# Side-chain replacements in a minibinder against FabG

Target, 3-oxoacyl-[acyl-carrier-protein] reductase FabG from Pseudomonadota: MQQQLEGALKACLNTTQAALPDMKHYRFGRIVNIGTNLVQNPVVPYHDYTSAKAALLAFTRTSAHELGQYGININMLSGGLLQTTDASKATPMEVFELIASSTPLRKVTTPEEFADAILLFLSPFSRAVTGQNLIVDGGLVKS

Starting 78-residue binder: RRRRRRRRGRRKAALVVALARRLLRLRGGTYEIEAYVFSPDNPNPVPFSADTEDFAFVLIKIRRKGDPRVEPILITFI

The two are predicted to dock like this:
């Protein structure tokens, strides 16, 4: 747990630092950190993964506070299971059916739908939104 | 485990492709997109391709042709 958590935070810090010079130069940046709805509603024992994502949520908030002065918005988009067409699907069809039936929108979110939600944070309509977490899973998890 | 990493990498790559298409449609006009990926073990960015499997971060730079301003976007997948 400790090593995975430290590794995830270090990688996030290093990558944010690599992106900062351009963002500060242009006084514009949009950072979207991908989270998990397991932080709000843990239904599997993924202790290391969920803890790392919770730390990333805290980093989203603190980095947004620090970097907003440079025109940089930093938000988290948290997902659940995504519907895929990849032939390497490991998730049983029954799990997809269970998630869909338990989801207010009655479907498993597709990668395209998740990408559309990322676009929200890249749009001028979200220019006042920073330090926030949006759960994009069809309403399965509410916070 | 090796198959899980490939499957996860393909999902992330598909998401990046879908995002790039949508960014181009949303912007209208003539826009250019460059995408670069980073791994947790190597902070040196390399160009993104649809075959990219092992990355944790993507940096997207979008600009309108003739406009010196770049809109840098960082997406963190860890």
């Amino acid at each position: 747990m400790q090593q995975q958590l430290e590794g995830a935070l270090k990688a996030c810090l290093n990558t944010t630092q690599a992106a900062l010079p351009d963002m500060k130069h242009y006084r514009f940046g949009r950072i979207v950190n991908i989270g998990t709805n397991l932080v709000q509603n843990p239904v599997v024992p993924y202790h290391d993964y969920t803890s790392a994502k919770a730390a990333l949520l805290a980093f989203t908030r603190t980095s947004a506070h620090e970097l907003g002065q440079y025109g940089i918005n930093i938000n988290m988009l948290s997902g659940g299971l995504l519907q895929t067409t990849d032939a390497s699907k490991a998730t049983p069809m029954e799990v997809f059916e269970l998630i869909a039936s338990s989801t207010p929108l009655r479907k498993v979110t597709t990668p395209e739908e998740f990408a559309d939600a990322i676009l929200l944070f890249l749009s001028p309509f979200s220019r006042a939104v920073t330090g926030q977490n949006l759960i994009v899973d069809g309403g399965l998890v509410k916070s | 485990r090796r198959r899980r990493r490939r499957r996860r990498g393909r999902r992330k790559a598909a998401l990046v492709v879908a995002l790039a298409r949508r960014l181009l449609r949303l912007r209208g006009g003539t826009y250019e997109i460059e995408a670069y990926v980073f791994s947790p073990d190597n902070p040196n960015p390399v160009p993104f391709s649809a075959d990219t499997e092992d990355f944790a971060f993507v940096l997207i730079k979008i600009r309108r042709k003739g406009d010196p301003r770049v809109e840098p976007i960082l997406i963190t997948f860890i």

The binder's first helix lay against target residues Pro111 to Leu122. Its third strand paired with the target strand from Arg30 to Ile34, and its other strands faced the target helix around Thr15.

All structures and binding outcomes were computed, not measured. Each step modified the parent, the best design up to that point. Replaced residues belong to the binder, and their contact partners to the target.

## A14R, E71D, I78N

Ala14 had no stable partner, strand residue Glu71 touched Phe28, and terminal Ile78 touched Ala8 and Leu56. The replacements weakened predicted binding. Arg14 found no partner and Asp71 kept Phe28. Asn78 traded its nonpolar contacts for a backbone hydrogen bond to Lys53, and binder Leu15 lost Phe114, so reduced packing may explain the decline.

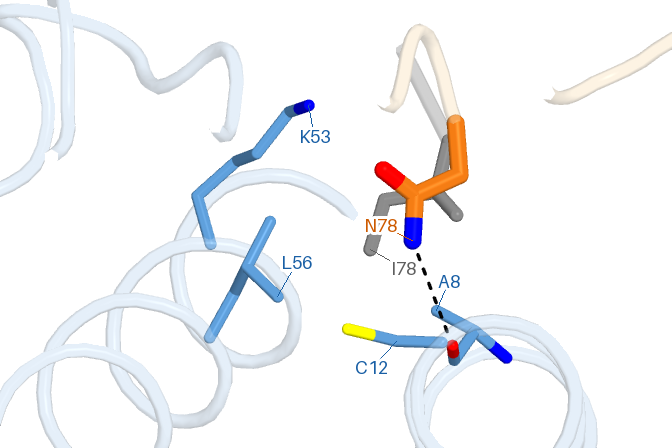
I78N near target Ala8, Lys53 and Leu56, with the old side chain gray, the new orange and target residues blue. Dashes in these pictures mark polar contacts in a single prediction; the text goes by what most predictions agree on, which may be fewer bonds.

## A18G, L23E, R27L

In the helix, Ala18 grazed Glu112 and Ala115, Leu23 rested against Leu119 and Leu122, and Arg27 skimmed Leu122. The predicted effect was a large reduction in binding. No reliable complex emerged. A carboxylate would suit the leucine patch poorly, and glycine may have destabilized the helix.

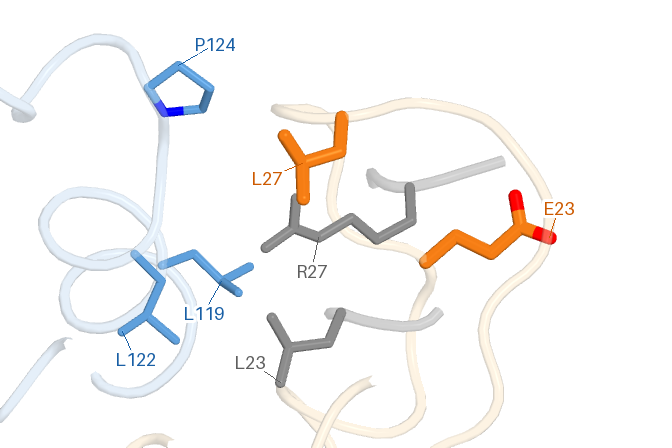
L23E and R27L, laid onto the parent's pose, beside target Leu119 and Leu122.

## R8F, E71Q, I73Q

Helix residue Arg8 had no partner, while Glu71 and Ile73 met Phe28 and Leu122, respectively. The variant's modelled grip was looser. Phe8 stayed unengaged, Gln71 kept Phe28, and Gln73 touched Arg30 and Leu122, hydrogen-bonding to the latter's backbone. That bond perhaps failed to repay the loss of a nonpolar side chain.

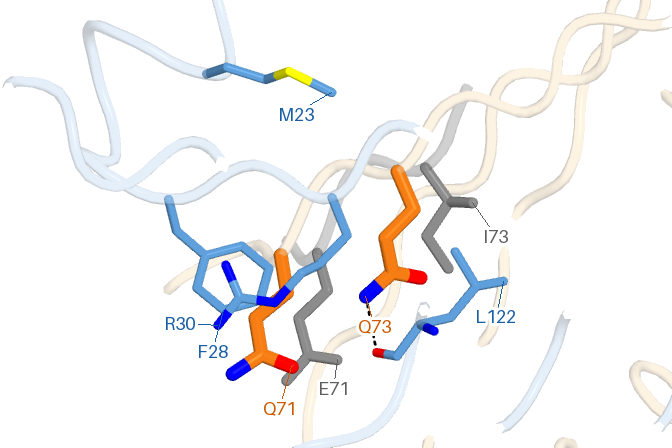
I73Q and E71Q near target Phe28, Arg30 and Leu122.

## L26I, R27I, F57Y

Leu26 and Arg27 brushed Leu119 and Leu122, respectively, and Phe57, in the second strand, covered Ala11, Cys12 and Thr15. The changes hurt predicted binding badly. The binder could not be placed with confidence. The added hydroxyl may have crowded the target helix, although the isoleucines could also have contributed.

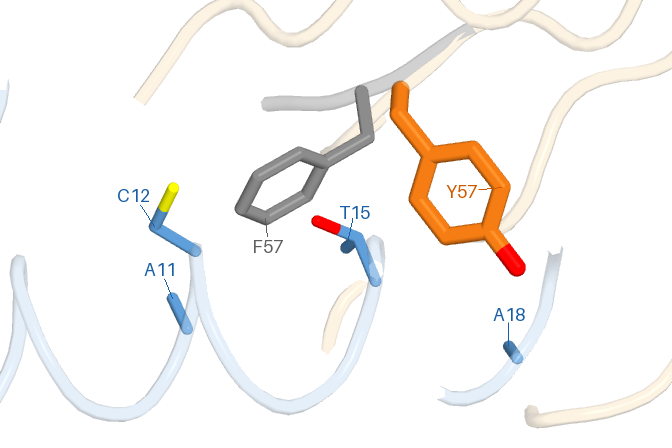
F57Y facing target Ala11, Cys12 and Thr15.

## R7E, F57A, I78N

Helix residue Arg7 touched Ser88, Phe57 covered Ala11, Cys12 and Thr15, and Ile78 met Ala8 and Leu56. Predicted engagement intensified greatly, and this variant became the parent. Glu7 had no stable partner, Ala57 kept only Thr15, and Asn78 touched Ala8 and bonded through the backbone to Lys53. Binder Phe38 gained Ala18. Removing the ring at position 57 may have let the sheet settle, but no replacement was tested alone.

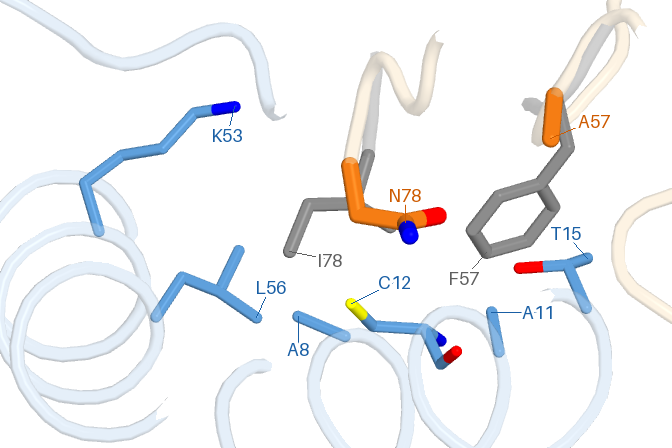
I78N and F57A near target Ala8, Thr15 and Lys53.

## P72K, I73D, L74R, F77W

Pro72 touched Asp22, Met23, Tyr26 and Phe28, Ile73 met Leu122, and Leu74 met Thr15 and Ile31. The backbones of Pro72 and Leu74 paired with the target strand, while Phe77 contacted Ile34 and bonded to Lys53. The replacements rendered the binder far less sticky in the prediction. No credible arrangement remained, probably because charges entered a largely nonpolar seam.

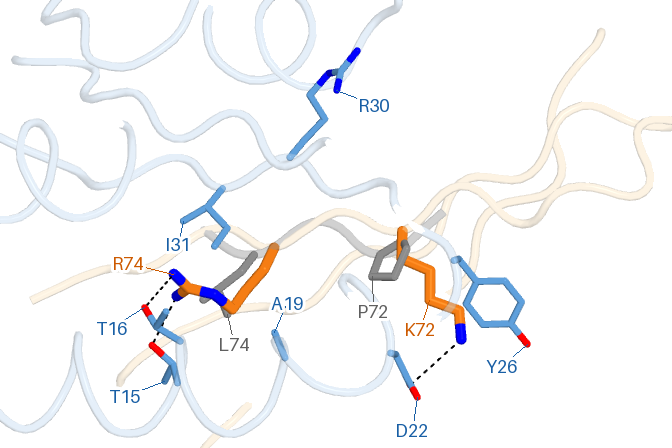
L74R and P72K near target Thr15, Asp22 and Ile31.

## A18L, E71V, I73D

Ala18 grazed Ala115, Glu71 touched Phe28, and Ile73 touched Leu122. These replacements sharply weakened predicted binding. Leu18 reached Glu112 and Ala115, and both strand contacts persisted, so lost contacts did not explain the result. Holding aspartate against a leucine may have been costly.

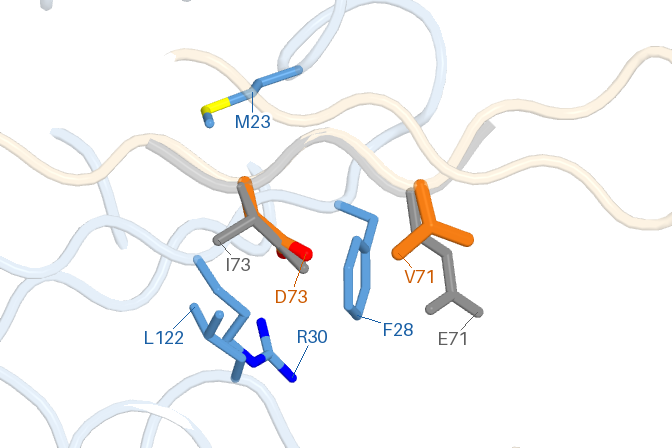
I73D and E71V beside target Phe28 and Leu122.

## A57R, L59R, E71R

In the sheet, Ala57 touched Thr15, Leu59 skimmed Ala19, and Glu71 met Phe28. The computed effect was a steep reduction in binding. The complex had no dependable pose. Long, charged side chains probably fitted poorly against the target helix, consistent with limited room at position 57.

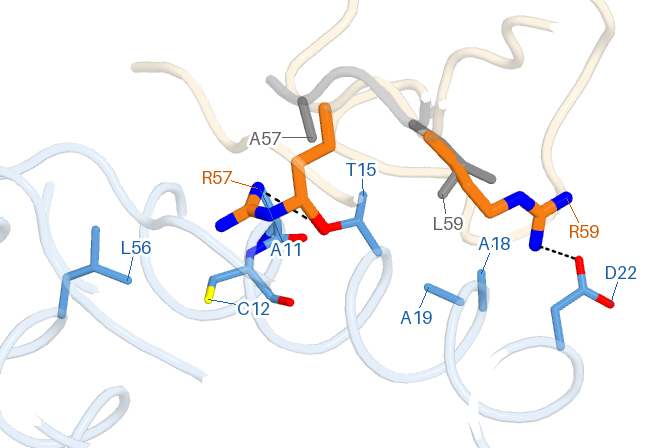
A57R and L59R facing target Thr15, Ala19 and Asp22.

## P72G, L74F, T76L

Pro72, Leu74 and Thr76 formed the backbone pairing with Arg30, Val32 and Ile34, and Thr76 also hydrogen-bonded to Asn33. The modelled grip was far looser. The binder shifted, all three positions lost their hydrogen bonds, and binder Ile73 paired with Arg30 instead. Phe74 now faced Arg30 and Leu122, suggesting that added bulk and a flexible glycine had pushed the strand out of register.

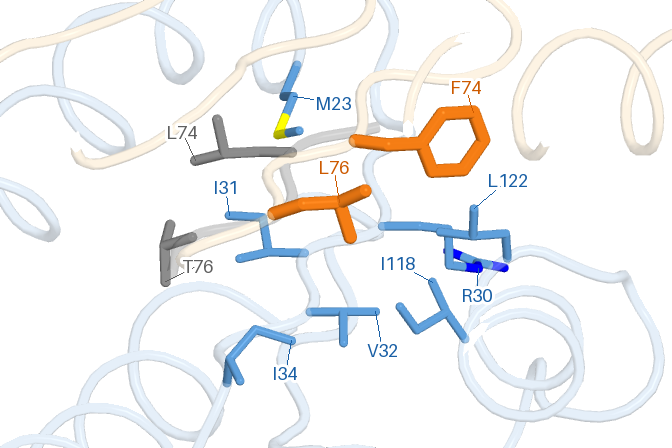
L74F and T76L along target Arg30, Val32 and Ile34.

## R22M, L74I, I75L

Helix residue Arg22 touched Glu112 and Leu119 and formed a salt bridge with Asp116. Leu74 met Thr15 and Ile31, and Ile75 met Val32 and Ile34. The changes hurt predicted binding severely. Met22 kept only Leu119, Ile74 retained the pairing and added Ala19 and Met23, and Leu75 exchanged Ile34 for Ile118. The missing salt bridge was a plausible cause, though altered strand packing could not be excluded.

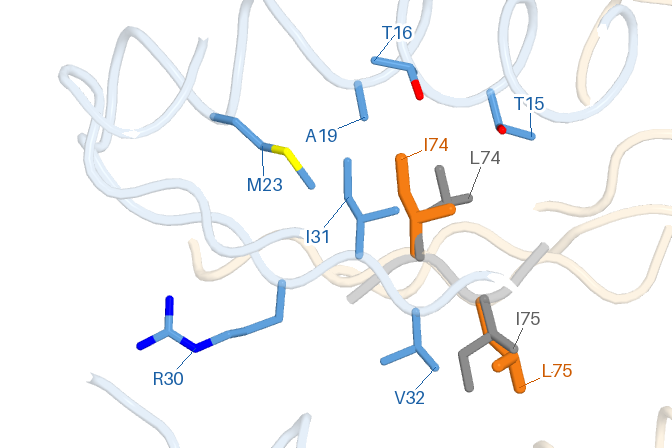
L74I and I75L near target Thr15, Ile31 and Val32.

## E7S, P43V, I75M, F77Y

Glu7 had no partner, and loop residue Pro43 grazed Ala18. Ile75 touched Val32 and Ile34, while Phe77 touched Ile34 and bonded to Lys53. Predicted engagement faded. Ser7 stayed unengaged and Val43 reached Asn14, but Met75 moved to Ile118 and Tyr77 only skimmed Ile34, without the Lys53 bond. Poorer coverage of the target strand was the likely cost.

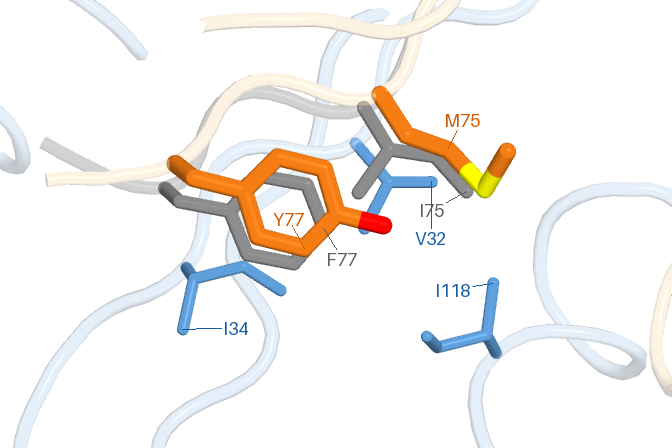
I75M and F77Y near target Val32, Ile34 and Ile118.

## L23M, I73E, L74T

Leu23 lay against Leu119 and Leu122, Ile73 against Leu122, and Leu74 against Thr15 and Ile31. The replacements left the binder much less sticky in the model. No convincing complex formed. Glutamate and threonine probably removed too much nonpolar surface from the pairing strand.

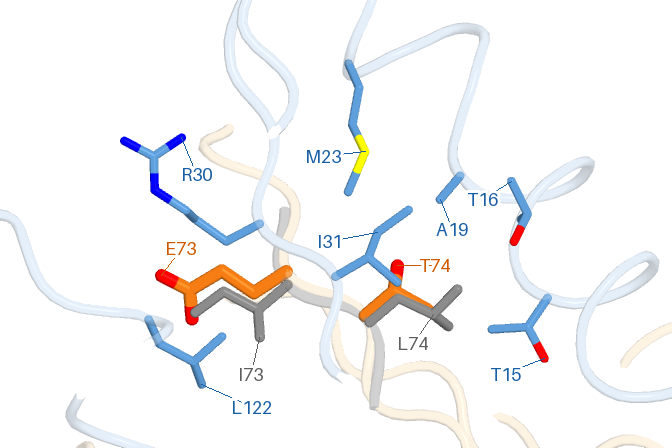
L74T and I73E near target Thr15, Ile31 and Leu122.

## A14R, L15I, G29P, R69Q

Ala14 and loop residue Gly29 had no partners, Leu15 touched Phe114, Ala115 and Ile118, and loop residue Arg69 brushed Tyr26. The replacements improved predicted binding and were carried forward. Arg14 touched Pro111 and formed a salt bridge with Glu112, Ile15 met Pro111 and Ala115, and Pro29 stayed unengaged. Gln69 lay against Tyr26 and hydrogen-bonded to its backbone. The new polar bonds probably helped, although A14R had formed no bridge in the first step, so its role appeared to depend on context.

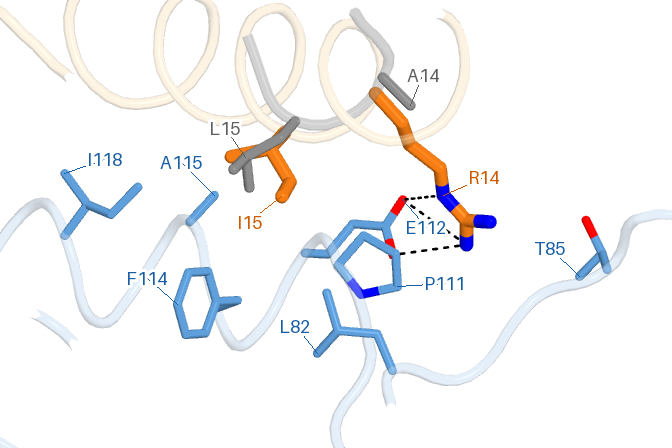
L15I and A14R near target Pro111, Glu112 and Ala115.

## F38L, L59N, P72R

Phe38, in the first strand, covered Thr15 and Ala18, Leu59 skimmed Ala19, and Pro72 touched Asp22, Met23, Tyr26 and Phe28. The predicted effect was a large reduction in binding. Leu38 lost Ala18, and Asn59 stayed marginal. Arg72 lost Phe28 and formed a salt bridge with Asp22, while binder Lys61 lost its own. The arginine apparently displaced an existing ion pair while packing thinned.

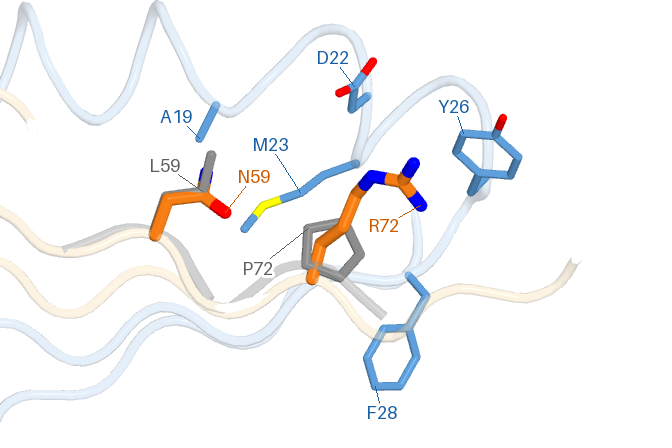
P72R and L59N near target Ala19, Asp22 and Phe28.

## R11I, L24R, L26I

In the helix, Arg11 and Leu24 had no stable partners, and Leu26 touched Leu119. The modelled grip was tighter, and the variant became the parent. Ile11 reached Thr84, Arg24 stayed unengaged, and Ile26 kept Leu119. Binder Arg3 gained Ala90 and Ile15 gained Phe114. A compact nonpolar side chain at position 11 may have seated the helix against the target loop.

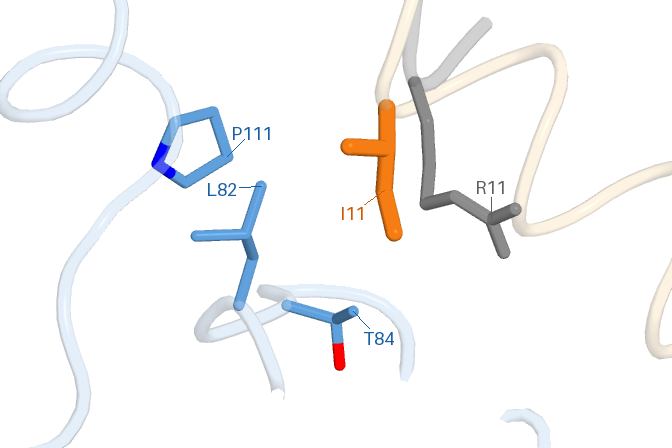
R11I beside target Leu82, Thr84 and Pro111.

## E7A, L23S, E71D

Glu7 now touched Thr84 and Ala90, Leu23 met Leu119 and Leu122, and Glu71 met Phe28. The changes hurt predicted binding. Ala7 only grazed Asp86, Ser23 only grazed Leu119, and Asp71 kept Phe28. Binder Arg3, Ile15 and Ile26 also lost contacts, suggesting that the shorter side chains loosened the helix at both ends.

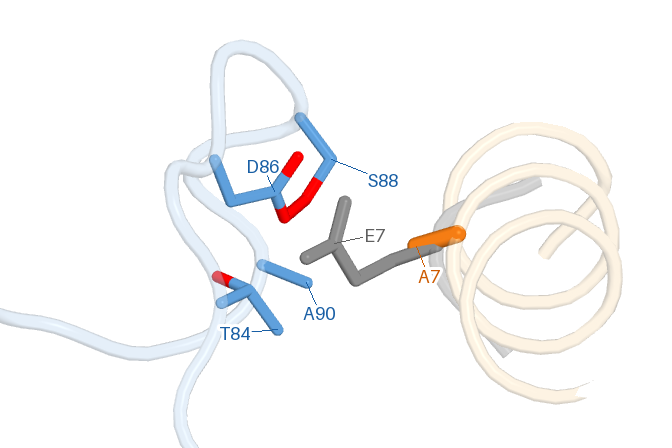
E7A near target Thr84, Asp86 and Ala90.

## R3A, P43T, T76V

Arg3 touched Ala90, Pro43 grazed Ala18, and Thr76 paired with Val32 and Ile34 while hydrogen-bonding to Asn33. Predicted engagement remained about steady, and the parent was retained. Ala3 only skimmed Ala90, and Thr43 reached Asn14. Val76 lost the Asn33 bond but kept the pairing and touched Cys12 and Asn33, suggesting that shape mattered more here than the hydroxyl.

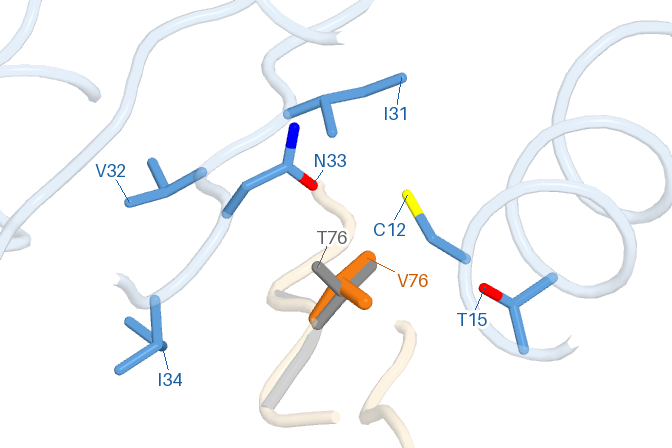
T76V near target Cys12, Val32, Asn33 and Ile34.

## Final design and preferences of the site

The best design carried R7E, R11I, A14R, L15I, L24R, L26I, G29P, F57A, R69Q and I78N. Its interface was modelled confidently, and its predicted binding far exceeded that of the start.

Final sequence: RRRRRRERGRIKARIVVALARRLRRIRGPTYEIEAYVFSPDNPNPVPFSADTEDFAAVLIKIRRKGDPQVEPILITFN

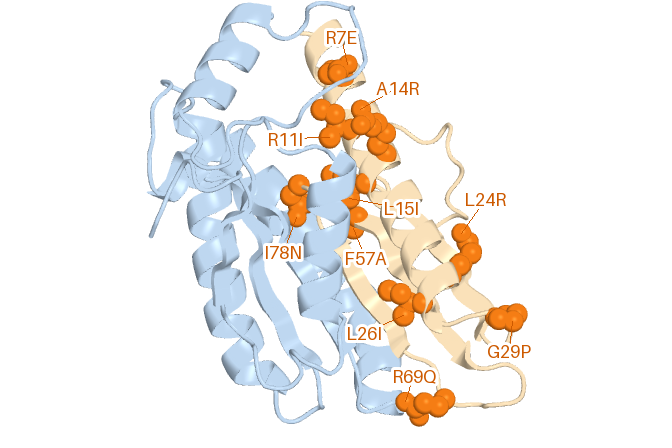
The final complex, with the target pale blue, the binder pale orange and side chains that differ from the start as orange spheres.

Because replacements were always grouped, preferences at single positions remained inferences. The predictions favored a binder strand paired in register with target Arg30 to Ile34, carrying Pro72, nonpolar Ile73, Leu74 and Ile75, and a small branched residue at 76, followed by Phe77. Against target Thr15, they favored binder Phe38 beside a small residue at 57.

On the binder helix, they favored aliphatic side chains at 15, 19, 23 and 26 over the target's Phe114 to Leu122 patch, with Ile11 against target Thr84. Binder Arg14, Arg22 and Lys61 supplied positive charges for target Glu112, Asp116 and Asp22, respectively. The predictions disfavored polar or charged residues at binder positions 23, 73 and 74, bulk at 57, replacement of Pro72, and loss of the salt bridge to target Asp116.